# Editing a minibinder against a DUF4219 domain-containing protein

The target is a DUF4219 domain-containing protein from Pentapetalae, possibly a single domain of it.

Target sequence: MSFSTPPPPIFTGENYNIWAVKMKTYLQAHDLWSVVLADTEPSPLRANPTIPQIKQHNEDTVKKYKAMSCLQNGVSDIIFIRIMACDTPK

Starting minibinder: SNDDDAEISERLHVIPFEVEGISFPVMAMRKGGAAAALLLYDDPEGRLSDDDTQEIIDRLEEYLENNERVTKRDLKEYAKETAREILERN

Here is the predicted structure of the unmutated complex.
Amino acid sequence: MSFSTPPPPIFTGENYNIWAVKMKTYLQAHDLWSVVLADTEPSPLRANPTIPQIKQHNEDTVKKYKAMSCLQNGVSDIIFIRIMACDTPK
Amino acid sequence: SNDDDAEISERLHVIPFEVEGISFPVMAMRKGGAAAALLLYDDPEGRLSDDDTQEIIDRLEEYLENNERVTKRDLKEYAKETAREILERN
């Protein structure tokens, strides 16, 4: 939505390096870059979580989903194109 | 992900690593004999040229295509060695 967040940069097949800088900058601006650098899921909720613990867990989970969605949506076309380009033996 | 022994597959894998103060999330997938990789990076001192980053990407894709059953751990270690080699020649 234009009022809450601009959309992530989408790679269109041109100038990969500019897109990569824009994507990193976008992730940093939305506090998602650290989530991308972490190769872990948010900690699971305890057996008897407090209301603040549930809220924090949900916020962490949403951030992980947002980061992965940004990457998936931003790169899915280029990855698909590269796989098709490598369809022949190399 | 919390499973470094998972094989690189047809869903998008994001594999973070760091070499010499440069952070690299590698995004990779593999379908059949074809592979694709993309690289984001945090290179504040500008040590990597556009050609360097493309070479890293090309080597990662070649590694995935020339080897059977590459795990996340395998790709991470290969990516670190490749980046180190390229940084040393600069």

Every structure here, and every verdict on whether an edit helps, harms or maintains binding, comes from computation rather than measurement.

## Step 1: D42G

What happens when D42G removes a side chain from the binder's third strand? The design ranks about level with the start, which remains the current lead. Binder Asp42 forms a salt bridge with target Lys24, whereas glycine makes no lasting contact, so that charge pair appears dispensable.

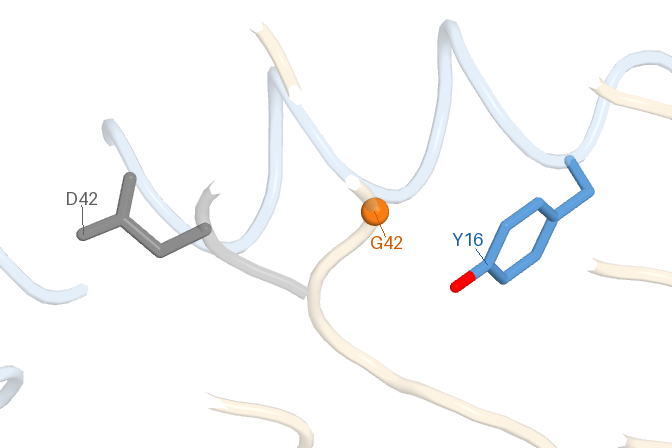
D42G near target Tyr16, with the old binder overlaid on the new pose and the old residue in gray, the new in orange and the target's in blue. Throughout, dashed lines are the polar contacts of just the one model drawn; the text goes by what most predictions agree on, which may be fewer bonds.

## Step 2: A37V, L38M and D50T

How do A37V and L38M in the third strand fare alongside D50T in the first helix? The prediction is essentially unchanged, and none is kept. Binder Val37 loses alanine's faint touch on target Arg82. Met38 trades target Ile78 for Phe11, Trp19 and Ile79, while binder Thr50 adds a hydrogen bond to target Asn17.

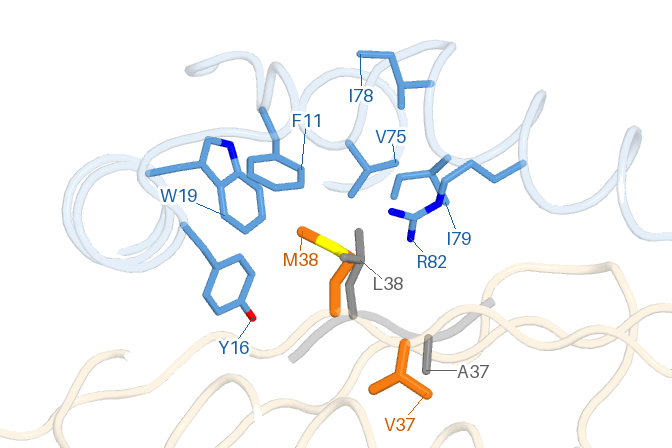
L38M and A37V with target Phe11, Tyr16, Trp19, Val75, Ile78, Ile79 and Arg82.

## Step 3: L40F

Does an aromatic ring from L40F make a difference? The design ranks about the same, so leucine stays. Both third-strand side chains meet target Trp19, Ala20 and Trp33, and the ring exchanges Met23 for Lys24 and Leu71. This patch seems to accept either hydrophobic shape.

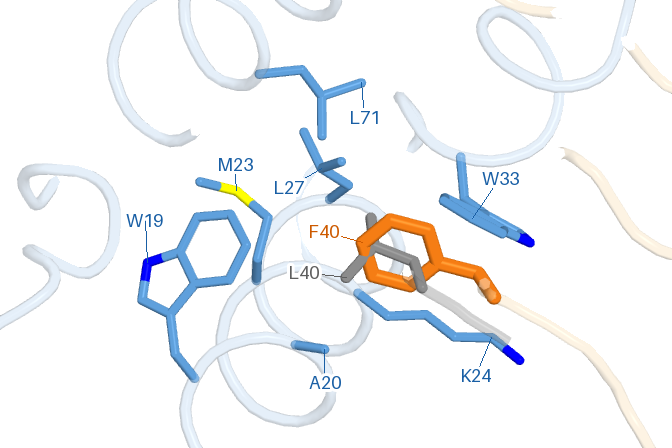
L40F among target Trp19, Ala20, Met23, Lys24, Trp33 and Leu71.

## Step 4: L38M

What does L38M do alone? It ties in the prediction and is set aside. Like leucine, methionine lies against target Tyr16 and Val75, but it again leaves Ile78 for Phe11, Trp19 and Ile79. Reaching more neighbours need not improve a design.

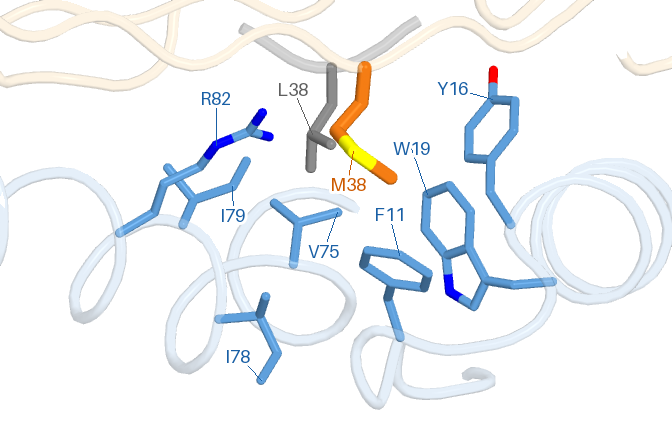
L38M with target Phe11, Tyr16, Trp19, Val75, Ile78 and Ile79.

## Step 5: S23L

What if S23L makes the second strand more hydrophobic? The ranking holds steady, and serine stays. Either side chain rests on target Leu37, but with leucine present, binder Pro16 loses its own contact there, perhaps cancelling any benefit.

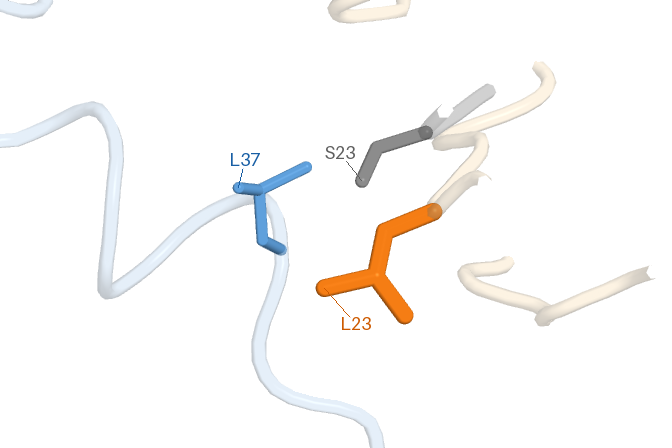
S23L beside target Leu37.

## Step 6: S1K, A37E and D50N

Where do S1K, A37E and D50N together take the design? It comes out behind in the prediction, and all are dropped. Beforehand, binder Ser1 has no stable target contact, Ala37 grazes target Arg82, and binder Asp50 meets target Asn17. The edited binder cannot be placed reliably on the target, so contacts cannot explain the loss.

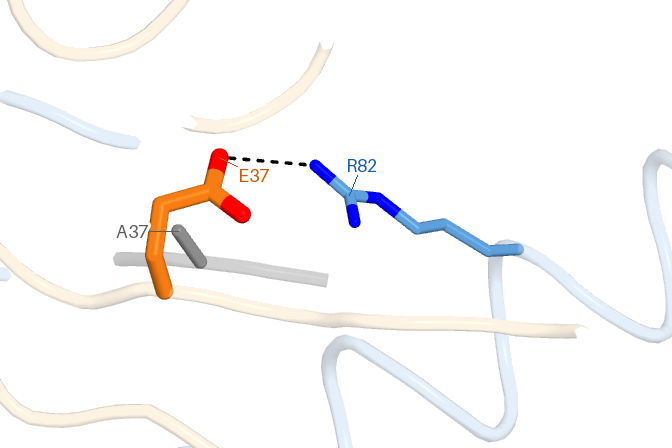
A37E with target Arg82.

## Step 7: D50P

How does the first helix respond to D50P? Predicted binding is about unchanged, and aspartate stays. Proline only brushes target Asn17, which aspartate sits against, suggesting that close contact here contributes little.

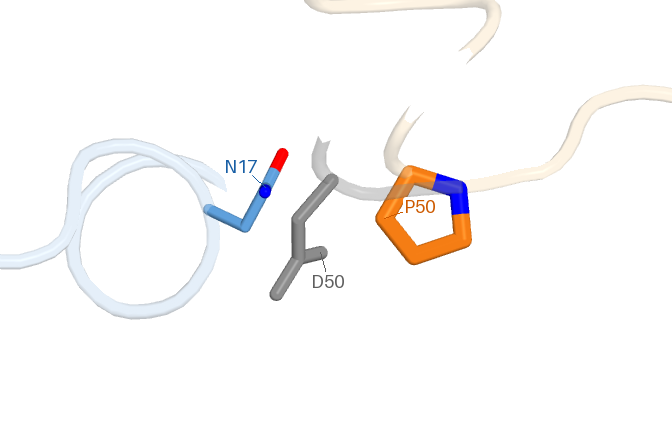
D50P beside target Asn17.

## Step 8: M29K

What comes of putting a charge on the second strand with M29K? The result is a better predicted binder and becomes the current lead. Binder Met29 touches target Ile79 and Ile83, while lysine keeps only Ile79. The contacts alone do not explain the gain, though lysine may suit an interface edge, laying its carbon chain on isoleucine with its charge in water.

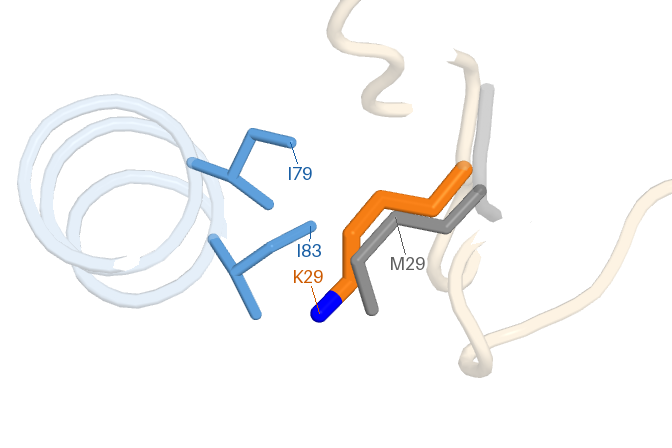
M29K with target Ile79 and Ile83.

## Step 9: V14I

Does the single carbon added by V14I matter? Yes, it brings a predicted loss, so valine stays. Both loop side chains contact target Met68 and Leu71, leaving no obvious local cause. Elsewhere, binder Asp3 now lies near target Asp39, and their repulsion may contribute.

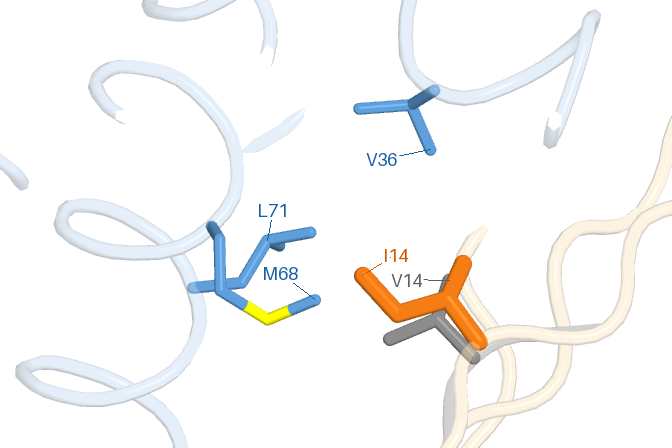
V14I with target Val36, Met68 and Leu71.

## Step 10: K76E

What follows when K76E reverses a charge in the second helix? The design ranks far worse and is discarded. In the current lead, binder Lys76 forms a salt bridge with target Asp39. Glutamate holds no target contact and would probably be repelled there. Hydrogen bonds from binder Tyr41 and Thr53 to target Asn17 also disappear.

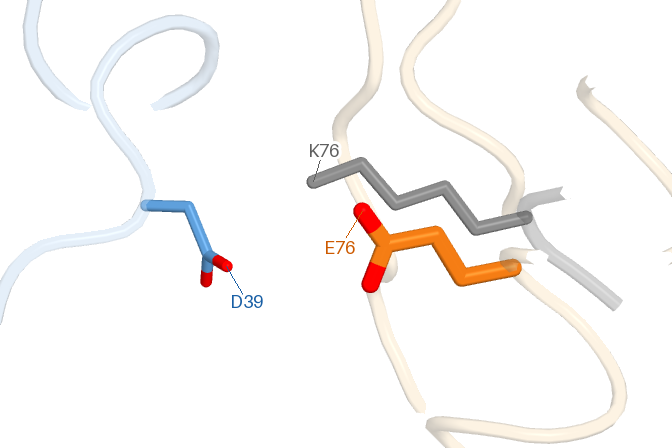
K76E with target Asp39.

## Step 11: L12F, K29R and K31E

How does the loop edit L12F combine with K29R and K31E in the second strand? They make a poorer predicted binder and are not kept. Binder Phe12 swaps target Gln72 for Met68, and binder Arg29 stays on target Ile79. Glu31 gives up lysine's contact with target Ile83, and binder Thr53 loses its hydrogen bond to target Asn17. No single edit can be blamed.

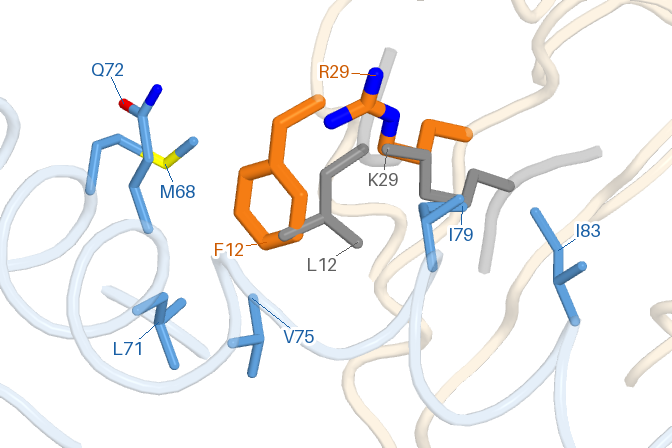
L12F and K29R with target Met68, Leu71, Gln72, Val75, Ile79 and Ile83.

## Step 12: I57R

What about I57R, which puts a long, charged side chain in the first helix? It comes out ahead in the prediction and joins M29K in the current lead. Arginine keeps isoleucine's contact with target Tyr16 and also reaches Phe11, plausibly because its length and flat, positive tip suit aromatic rings. Target Arg82 meanwhile loses contact with binder Ala36 and gains a backbone hydrogen bond with binder Ala35.

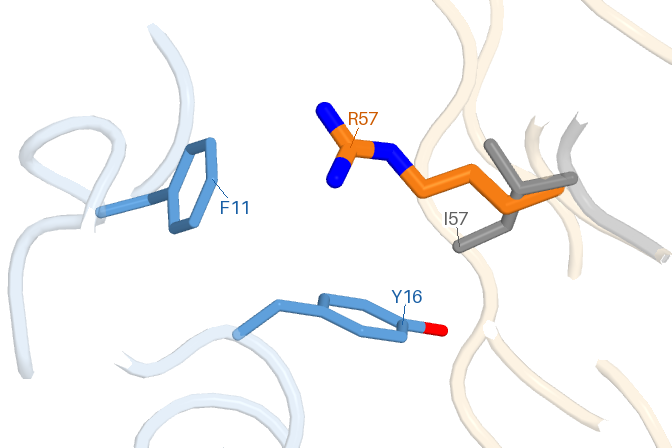
I57R with target Phe11 and Tyr16.

## Step 13: M27E, Y41L and E65Q

What is the joint effect of M27E, Y41L and E65Q? A large predicted loss follows, and the current lead stands. Binder Glu27 replaces methionine against target Leu71, a hydrophobic setting likely to disfavor charge. Binder Leu41 loses tyrosine's hydrogen bond to target Asn17 and contact with Ala20, gaining a backbone hydrogen bond to Lys24. Binder Gln65 forfeits a salt bridge to target Arg82. Any of these could contribute.

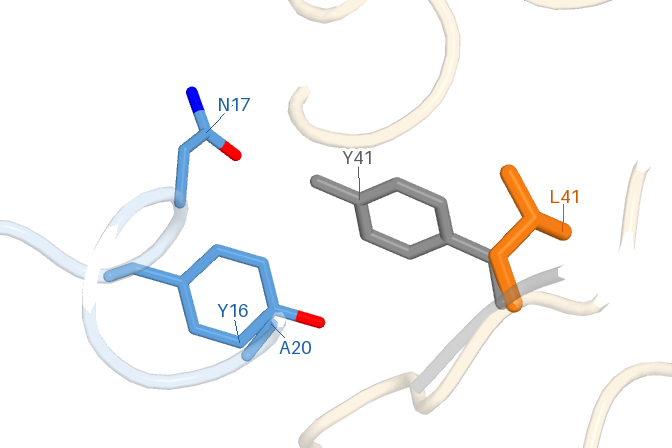
Y41L with target Tyr16, Asn17 and Ala20.

## Step 14: D50F

How does a ring fare in the first helix with D50F? This design is a far poorer predicted binder, so aspartate remains. Phenylalanine still meets target Asn17, but target Arg82 loses its bond to binder Ala35 and lies near the similarly charged binder Arg57. Since proline, and threonine in combination, are tolerated at position 50 earlier, the ring's bulk may be shifting the binder.

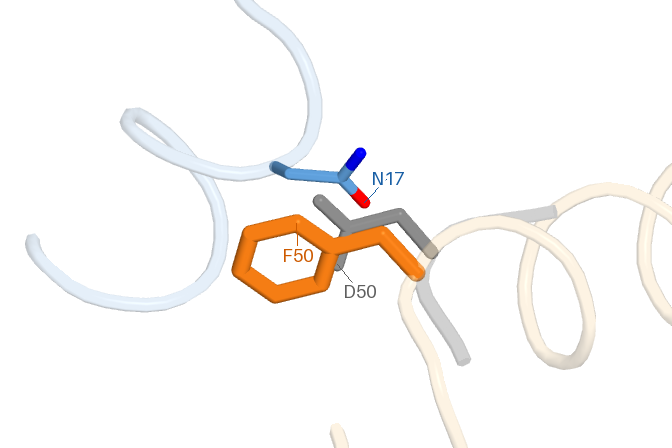
D50F beside target Asn17.

## Step 15: L12P, P25V and A37I

What happens when L12P, P25V and A37I alter a loop and two strands? The design ranks better and becomes the current lead. Binder Pro12 keeps target Val75 but releases Leu71 and Gln72. Binder Val25 keeps target Trp33 and Val36 but releases Leu37, and binder Ile37 now grazes target Tyr16 and Ile78. Binder Met27 and Lys29 both gain contact with target Val75, so the second strand may settle more favorably, though the credit belongs to the edits as a set.

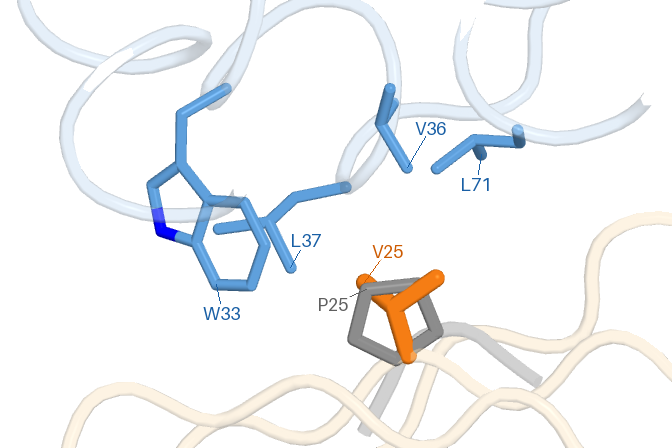
P25V with target Trp33, Val36, Leu37 and Leu71.

## Step 16: Y41V

What does shrinking a third-strand side chain with Y41V do? The design falls far behind in the prediction, and tyrosine stays. Binder Tyr41 here only skims target Asn17, Lys24 and Trp33, while valine, like leucine earlier, makes a backbone hydrogen bond to Lys24. Farther away, binder Lys29 loses a hydrogen bond to target Ser76, and binder Lys31 leaves target Ile79. Tyrosine may therefore help position the binder despite its light contacts.

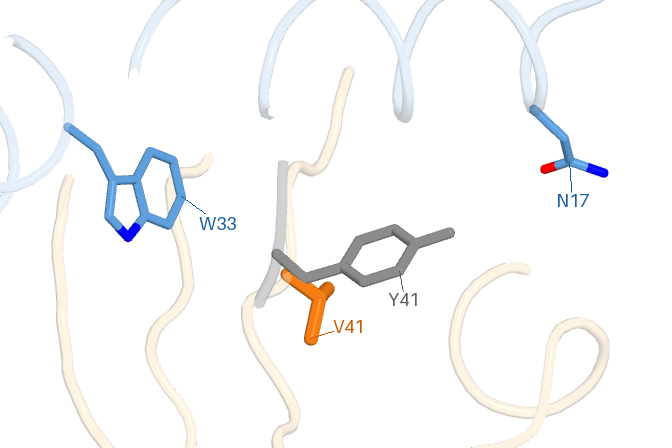
Y41V with target Asn17 and Trp33.

## The resulting design and what the target wants

The best design comes from step 15. It carries L12P, P25V, M29K, A37I and I57R, ranks far better than the start, and has a confidently predicted interface.

Final sequence: SNDDDAEISERPHVIPFEVEGISFVVMAKRKGGAAAILLLYDDPEGRLSDDDTQEIRDRLEEYLENNERVTKRDLKEYAKETAREILERN

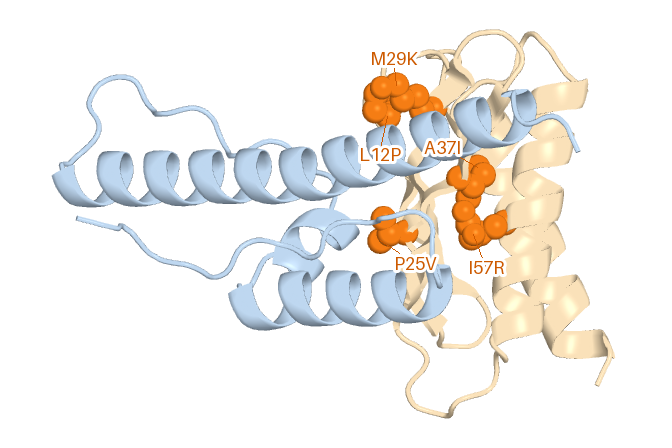
The whole final complex, with the target pale blue, the binder pale orange and side chains that differ from the start as orange spheres.

The predictions favor a hydrophobic binder face against the target's helices. Binder Val25, Met27, Leu38 and Leu40 cover the target surface around Trp19, Trp33, Leu71 and Val75, with methionine tolerated at 38 and phenylalanine at 40. Binder Pro12, Val25 and Ile37 are favored as a group.

Around that face, they favor long, positive side chains: binder Lys29 on target Ile79, and binder Arg57 on target Tyr16. The best design also pairs binder Glu61 and Glu65 with target Arg82, and a second-helix lysine, here Lys72, with target Asp39.

On the binder, the predictions argue most strongly against a negative charge at 76, phenylalanine at 50 and a small aliphatic residue in place of Tyr41, and they prefer valine to isoleucine at 14.